Researcher: The target is a C-type lectin domain-containing protein from Panagrolaimus: MFIQLFVLFYSALFVLSSNTCPSESFSWQNYCLFFNSTALDFSSAQFSCREIQGNLVSIHDAFYNAILTENALKQFQQINNNSTDFWIGAKTVGWDDVWIWVDGTNLNYSDWRNGEPNTGMEKGAALSWIDGYWSAHNIYDSKPFVCELSKQLFAAAAITTSIKEPEEI

The starting antibody Fv, numbered sequentially along each chain, is: VH: QVQLVQSGAELKKPGASVKLSCKASGYTSTRYSVSWVKQATGQGLEWIGEIYANTGRTYYNEKFKGRATLTADKSTSTAYMELRSLRSEDSAVYFCARRSIDTGEEIWGTGTTVTVSS VL: DIQMTQSPSSLSASVGDRVTITCKASDHIYNSLAWYQQKPGQAPRLLISGASYLQTGVPSRFSGSGTGKDYTLTISSLQPEDFATYYCQQGSGVSRTFGGGTKVEIK

This is the structural model for those sequences.
């Protein structure tokens, strides 16, 4: 009993120091990026990311934008032949067309296509894997999406799931 | 092994332009960015701008915007920086650095010395 | 523009010492921070990206930490080859900004 719990605890600590990501995700520095080809509306996409302890991606620099663009091209182009962009974690709130990241980080970087964002309520940002620019879309449109997960938070979530579901005989 | 070969030293008069090159030797993809960095003698590092070879997109330090132009030739794996309307304070070593979009690996050129004197 | 305040500007240390260098950003940079080493007459060398991600071939005595605005480079046991100038660089947003540098000198 105590030895098995102690081994599980040490195994969890070892996982916390791991740089690996689950299959179907892209490892980037201290993050795992999950490129989900299922087309969902913005809220459903964000909810899907929350179920794995992540958020729709927030983008704070041009190099990360390029990473997302290039990998989205690889992951989505063959599967989503009618689509050219995917949801990122920026949406409008309130009456003043204020944009926020859904993870609560400051929106200090943007890469809007010329003429974007168009005005209106209930808009989400999508990143094109064709040209790397952002455009604003109705949040009820269905698009593929990318979740951002911290490697540390992902490892912690895996420990919690293992603890909460013990073997019952 | 990829190496960055930068063009040779330049001696210029005030008001002239200079165009520096940065060539990756060996095989390269188009999935990279090239940053340009200035270092005057005895001074720190100053970022000038960055170009993304895969898209052709450029980003500039506001201080150099309007005087610096970054370009890239994907077929030759060569990035260029043109600096116009040169001043004596533009005398410096200019480095290029390439960063892989796939891996994040970064390599640096050895620098090009530009001297601006009347 | 995000300003980077790097401290100290210089320090003297002996081989085997633990060295700590700090950078403070004027705004949140979300771990978009790199640490560079530069020796006289050479190009900068990337040591750490993403605040804490050690580059291939960089000795494990180098480590980076921090979040938000406050970041630290640590050399756990200084070696003769580590006497150099160190720079942080933030890459958040559309521009990049270097700190002023820290010269690490032999005592």
């Amino acid at each position: 009993m105590f030895i098995q719990l102690f081994v599980l605890f040490y195994s969890a600590l070892f996982v916390l120091s791991s740089n690996t990501c689950p299959s179907e995700s892209f490892s980037w520095q201290n993050y795992c990026l999950f490129f989900n080809s299922t087309a969902l509306d913005f809220s459903s996409a964000q909810f899907s990311c929350r179920e794995i302890q992540g958020n729709l991606v927030s983008i704070h620099d041009a190099f990360y934008n390029a990473i997302l663009t290039e990998n989205a091209l690889k992951q989505f182009q063959q599967i989503n032949n009618n689509s050219t962009d995917f949801w990122i974690g920026a949406k409008t709130v309130g009456w003043d067309d204020v944009w926020i990241w859904v993870d609560g980080t400051n929106l200090n970087y943007s890469d809007w296509r010329n003429g974007e964002p168009n005005t209106g309520m209930e808009k989400g940002a999508a990143l094109s894997w064709i040209d790397g620019y952002w455009s604003a879309h109705n949040i009820y449109d269905s698009k593929p999406f990318v979740c951002e997960l911290s490697k540390q938070l992902f490892a912690a979530a895996a420990i919690t799931t293992s603890i909460k579901e013990p073997e019952e005989i | 092994q990829v190496q960055l070969v930068q063009s040779g030293a330049e001696l210029k008069k005030p008001g002239a332009s200079v165009k520096l090159s940065c060539k990756a030797s060996g095989y390269t993809s188009t999935r990279y960015s090239v940053s340009w960095v200035k270092q005057a003698t005895g001074q720190g590092l100053e970022w000038i701008g960055e170009i993304y070879a895969n898209t052709g997109r450029t980003y500039y330090n506001e201080k150099f915007k309007g005087r610096a132009t970054l370009t890239a030739d994907k077929s030759t794996s060569t990035a260029y920086m043109e600096l116009r309307s040169l001043r004596s304070e533009d005398s410096a070593v200019y480095f290029c650095a390439r960063r892989s979009i796939d891996t994040g690996e970064e390599i640096w050129g050895t620098g090009t010395t530009v001297t601006v004197s009347s | 523009d995000i300003q980077m305040t790097q401290s100290p500007s210089s320090l003297s240390a002996s081989v085997g010492d633990r060295v700590t260098i700090t950078c403070k950003a004027s705004d949140h940079i979300y771990n978009s921070l790199a640490w560079y080493q530069q020796k006289p007459g050479q190009a900068p060398r990337l040591l750490i990206s993403g605040a804490s991600y050690l580059q291939t071939g960089v000795p494990s005595r180098f480590s980076g930490s921090g979040t938000g605005k406050d970041y630290t480079l640590t050399i756990s046991s200084l070696q003769p080859e580590d006497f150099a100038t160190y720079y942080c660089q933030q890459g958040s947003g559309v521009s990049r900004t270097f700190g002023g540098g820290t010269k690490v000198e032999i005592k």

How does it sit?

Modeller: VH covers the target's helical stretch around F63, A66 and E70 and reaches D111. VL meets target residues Q29, N30, H60 to A62, and N106 to Y109. All structures and outcomes here are computed, so experiments could tell a different story.

Researcher: What about Y52→W with S100→Y, both in VH? Y52 lies against target A62, F63 and A66 and hydrogen-bonds to F63's backbone, while S100 grazes F63.

Modeller: The modelled interface deteriorates. No reliable placement emerges; either larger ring might crowd the helix.

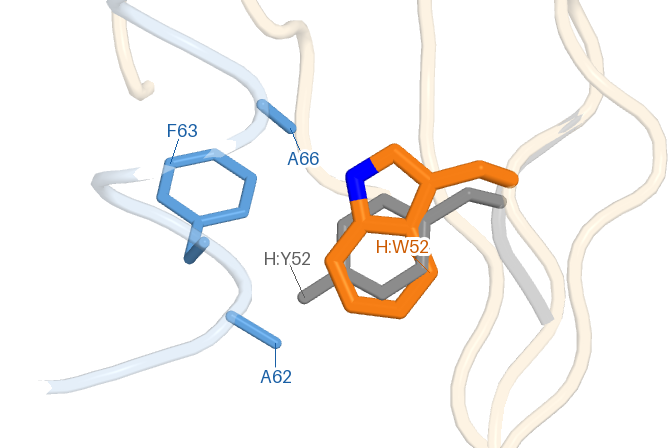
VH Y52→W near target A62, F63 and A66, with the old side chain gray, the new one orange and target residues blue. Each close-up shows one of several predicted models, with close polar atoms joined by dashes; the description keeps to bonds found in a majority of the models.

Researcher: And VL G91→R? The glycine only brushes target H60 and D61.

Modeller: Computed binding goes down sharply. The binding position becomes uncertain, perhaps because arginine needs too much room.

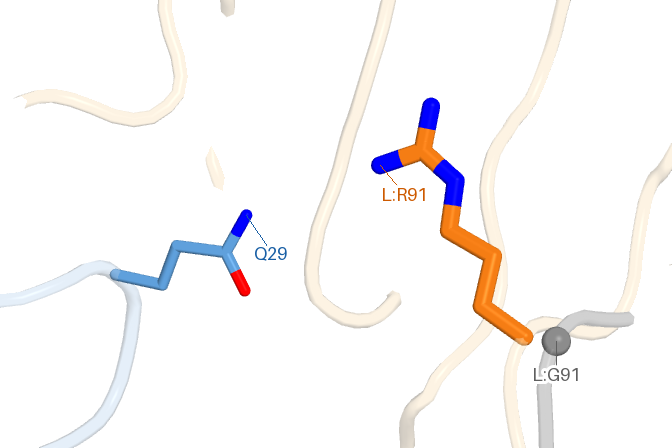
VL G91→R with target Q29.

Researcher: VH R31 rests on target E70, near the like-charged K74, and VL S52 hydrogen-bonds to target N30. What do R31→D and S52→L do together?

Modeller: They are expected to reduce affinity. The mutant has no dependable pose. Aspartate could repel E70 and leucine cannot keep serine's bond, but the effects are inseparable here.

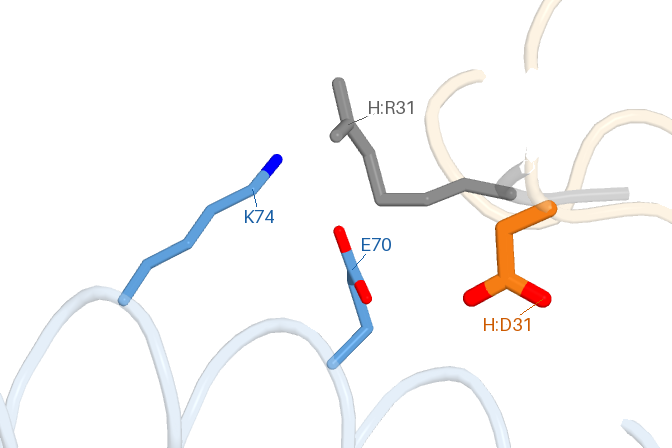
VH R31→D beside target E70 and K74.

Researcher: How about VH Y52→F alone, removing the hydroxyl from the ring against target A62, F63 and A66?

Modeller: The modelled interface improves greatly, making this the running best. Phenylalanine keeps that packing without the hydrogen bond, and VL Y30 gains contact with target N108. This nonpolar patch probably prefers a ring with no hydroxyl to bury.

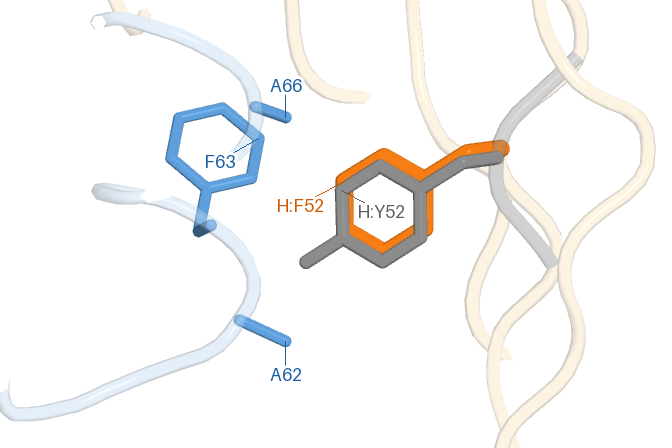
VH Y52→F against target A62, F63 and A66.

Researcher: In that design, VH R31 touches and forms a salt bridge with target E70, still near K74. What about R31→L?

Modeller: It is predicted to be tolerated, with no real change, so R31 stays. Leucine still leans on E70. Losing the attraction may be offset by losing the repulsion.

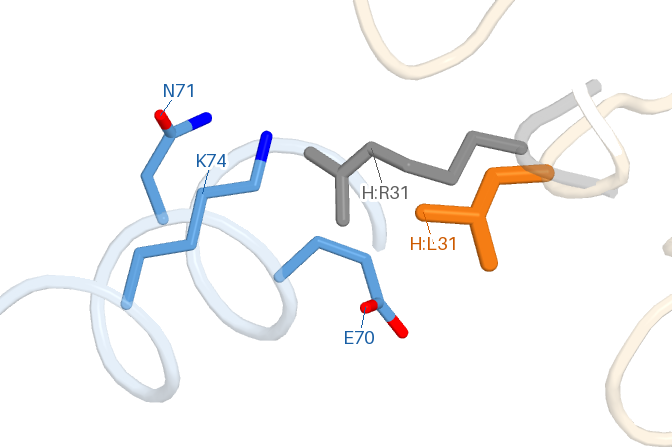
VH R31→L near target E70, N71 and K74.

Researcher: Consider S32→Y with G93→R in VL. S32 hydrogen-bonds to target D61, and G93 makes backbone-to-backbone bonds with target H60 and A62.

Modeller: The pair is expected to hurt badly. No convincing complex forms, possibly because these close contacts leave little space for bulk.

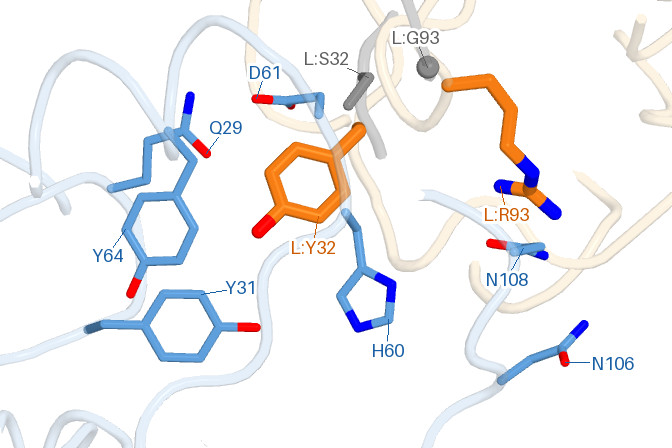
VL G93→R and S32→Y near target H60, D61, N106 and N108.

Researcher: What of F52→Y with R57→P in VH? F52 covers the target's A62, F63 and A66. R57 pairs with target D111, bonds to G132's backbone and lies against Y133.

Modeller: Computed binding falls steeply, and the placement is unreliable. Restoring the hydroxyl undoes an earlier gain, while proline cannot supply arginine's charge or reach. Both may contribute.

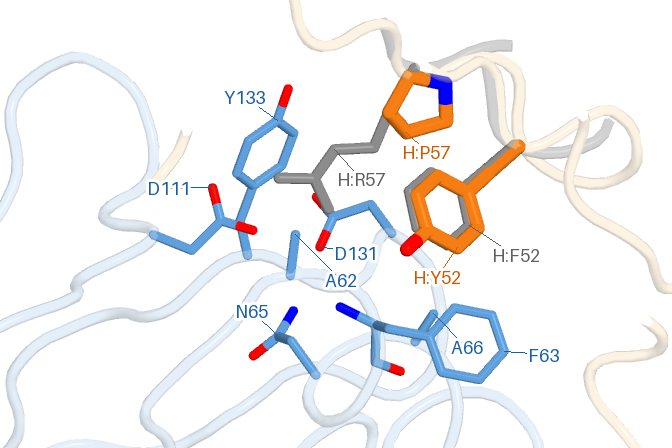
VH F52→Y and R57→P laid onto the earlier design's pose, near target F63, A66, D111 and Y133.

Researcher: Suppose VL takes S52→Q and G93→T, changing the residues bonded to target N30 and to the H60 and A62 backbone, respectively.

Modeller: The modelled interface deteriorates severely. Q52 finds no stable partner, and T93 merely skims target Y109. VL Y30 and S92 also lose target N108. The missing hydrogen bonds probably outweigh some new packing elsewhere.

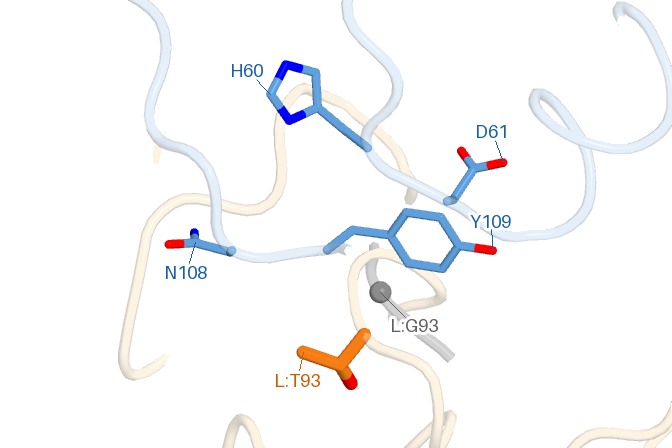
VL G93→T near target H60, D61, N108 and Y109.

Researcher: And VH F52→Y, on the nonpolar patch around target F63, with VL G93→P, at the backbone pairing with H60 and A62?

Modeller: That is predicted to be very damaging. No pose is trustworthy. Besides the returning hydroxyl, proline lacks a backbone NH and may disrupt the pairing.

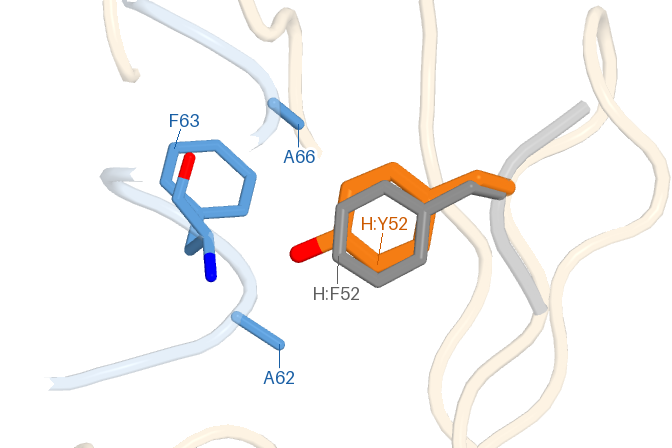
VH F52→Y laid onto the earlier design's pose, beside target A62, F63 and A66.

Researcher: VH T103 has only a glancing contact with target W28. What if T103→V accompanies VL G93→N, again where the backbone meets target H60 and A62?

Modeller: This mutant is expected to reduce affinity greatly. Its placement is unclear. Valine resembles threonine in shape, so suspicion falls on losing glycine, though neither mutation is isolated.

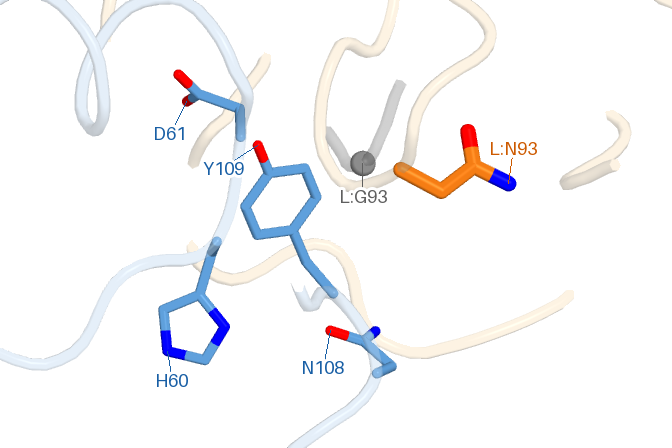
VL G93→N near target H60, D61, N108 and Y109.

Researcher: How do Y30→D and G93→E fare in VL? Y30 contacts target H60, T105, N106 and N108 and bonds to N106's backbone; G93 pairs with H60 and A62.

Modeller: Computed binding drops heavily, with no credible pose. Aspartate cannot cover the ring's surface, and both acids might be repelled by target D61.

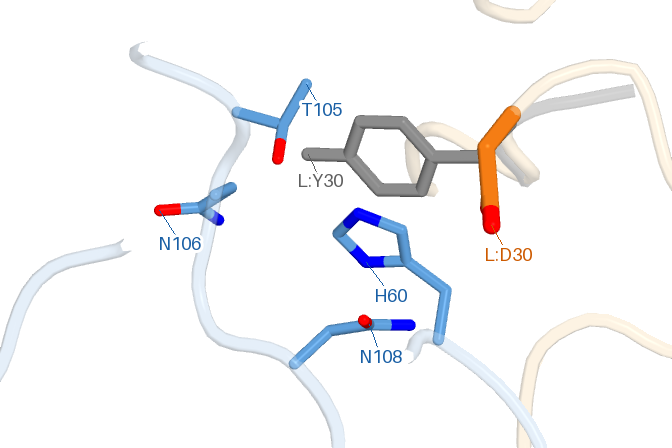
VL Y30→D laid onto the earlier design's pose, with target H60, T105, N106 and N108.

Researcher: What about VH D102→K with VL S92→K? D102 now lightly touches target F26, W28 and K74. S92 hydrogen-bonds to target N108 and H60's backbone.

Modeller: They are predicted to be highly damaging. The complex is poorly defined. K102 could repel K74, and K92 may be too long for serine's bonds.

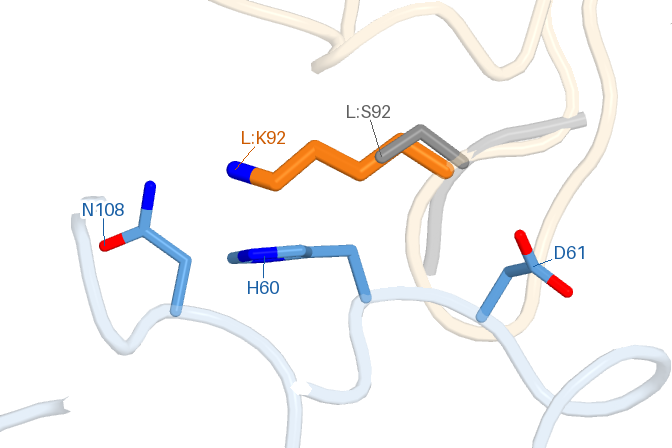
VL S92→K near target H60, D61 and N108.

Researcher: Take VH R99→L with VL G91→S. R99 sits against target F63, and G91 barely reaches target D61.

Modeller: These are expected to enhance affinity substantially, and both join the running best. L99 keeps the F63 contact, S91 still just brushes D61, and VH R31 gains a bond to target E70's backbone. Removing a charge beside F63 plausibly helps, but serine may share the credit.

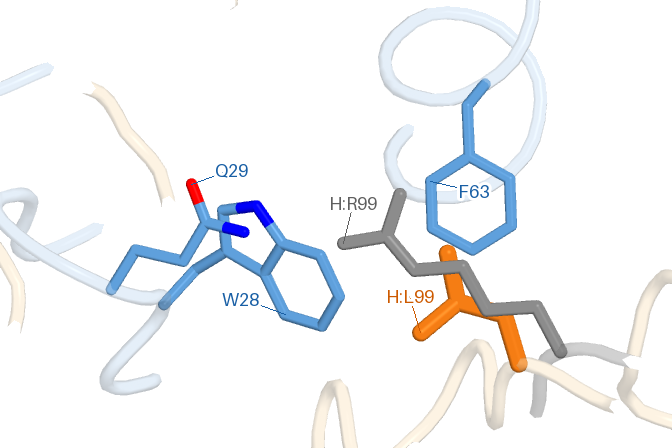
VH R99→L near target W28, Q29 and F63.

Researcher: From there, what about VH E50→W with VL Y53→L? E50 skims target F63, while Y53 rests on target Q29 and N30.

Modeller: The modelled interface deteriorates markedly. W50 presses against A62 and F63, and L53 touches target N19 and Q29. However, VH I101 loses F63, and VL S49 loses its bond to Q29. The new packing may come at its neighbours' expense.

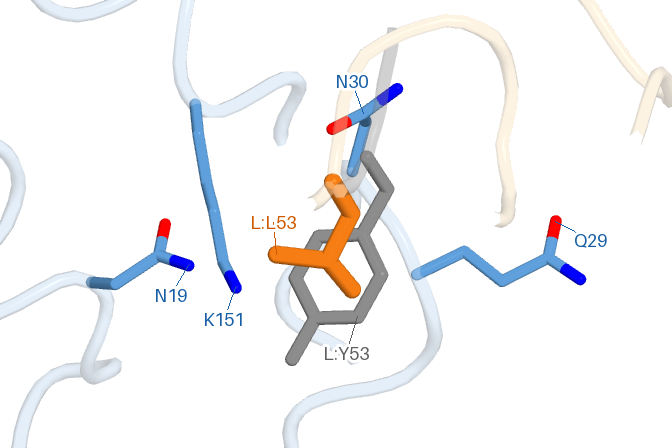
VL Y53→L among target N19, Q29, N30 and K151.

Researcher: VH N54 both touches and hydrogen-bonds to target E70. What does N54→T do?

Modeller: Computed binding is essentially unchanged, so N54 stays. Threonine keeps the contact without the bond, and VH S33 loses target F63. That hydrogen bond seems dispensable.

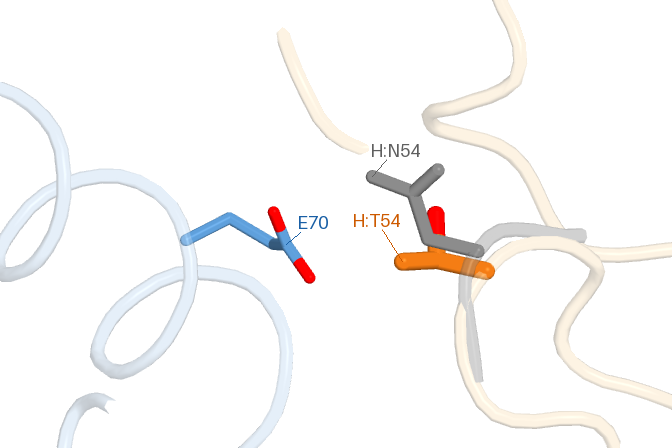
VH N54→T beside target E70.

Researcher: And VH T55→Y with VL V94→E? T55 has no lasting target contact, and V94 lies against target Y109.

Modeller: The pair is predicted to be advantageous and enters the running best. Y55 covers target A66, T69, E70 and G132, hydrogen-bonding to N65 and, through its backbone, to E70. E94 touches target A62. Around target F63, VH W47, E50 and Y59 replace S33 and L99, while VH R31 loses its packing on E70. Tyrosine's added coverage is the likelier cause, though its effect is not isolated.

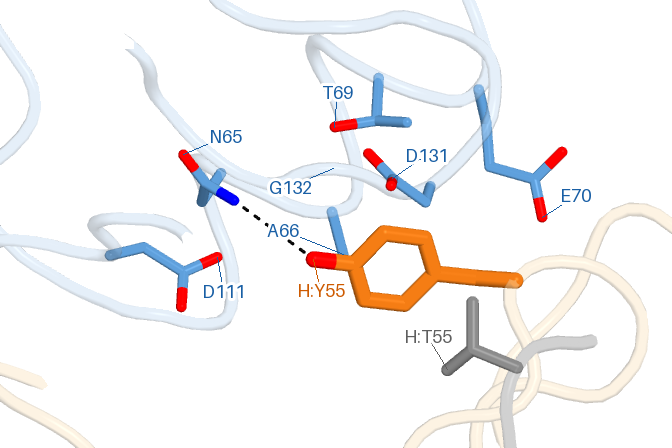
VH T55→Y near target N65, A66, T69, E70 and G132.

Researcher: In that design, VH I101 nestles against target I67 and E70. What about I101→K?

Modeller: It is expected to hurt considerably, and I101 stays. Lysine keeps only I67, forming no salt bridge with E70. VH R31 loses its hold on target K74 and E70's backbone, and VH Y59 loses target F63. A branched hydrophobic side chain probably fits this helix better than a flexible, charged one.

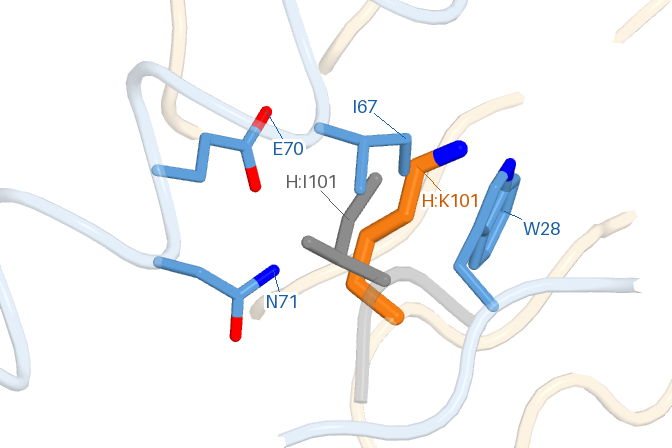
VH I101→K near target W28, I67, E70 and N71.

Researcher: Which design is best overall?

Modeller: The one carrying VH Y52→F, T55→Y and R99→L, plus VL G91→S and V94→E. Its predicted binding is far better than at the start, with a confidently modelled interface: VH: QVQLVQSGAELKKPGASVKLSCKASGYTSTRYSVSWVKQATGQGLEWIGEIFANYGRTYYNEKFKGRATLTADKSTSTAYMELRSLRSEDSAVYFCARLSIDTGEEIWGTGTTVTVSS VL: DIQMTQSPSSLSASVGDRVTITCKASDHIYNSLAWYQQKPGQAPRLLISGASYLQTGVPSRFSGSGTGKDYTLTISSLQPEDFATYYCQQSSGESRTFGGGTKVEIK

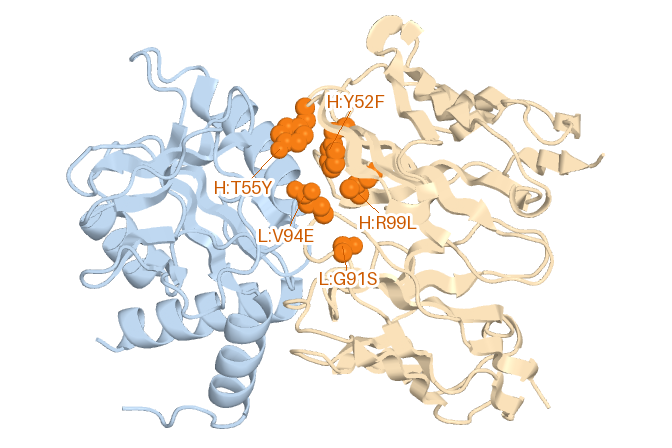
The final complex, target pale blue and binder pale orange, with side chains that differ from the start as orange spheres.

Researcher: So what does this target want from a binder?

Modeller: The predictions favor nonpolar cover for the target's F63, A66 and I67, supplied by phenylalanine at VH 52 and isoleucine at VH 101. They also favor tyrosine at VH 55 along the helix and leucine at VH 99, now against target W28, although each arrives with a second mutation.

Around that core, the best model keeps VH R57 paired with target D111, VH D102 with K74, and the VL Y30 ring against H60, N106 and N108. Small VL residues suit the target's H60 to A62 stretch: serines at 32, 91 and 92, and glycine at 93. Every mutant replacing that glycine lowers computed binding sharply, though always alongside another change. VH 31 and 54 are more forgiving.

The predictions argue against a hydroxyl on the VH 52 ring, lysine at VH 101, arginine at VL 91, and bulk that disturbs the backbone pairing with target H60 and A62.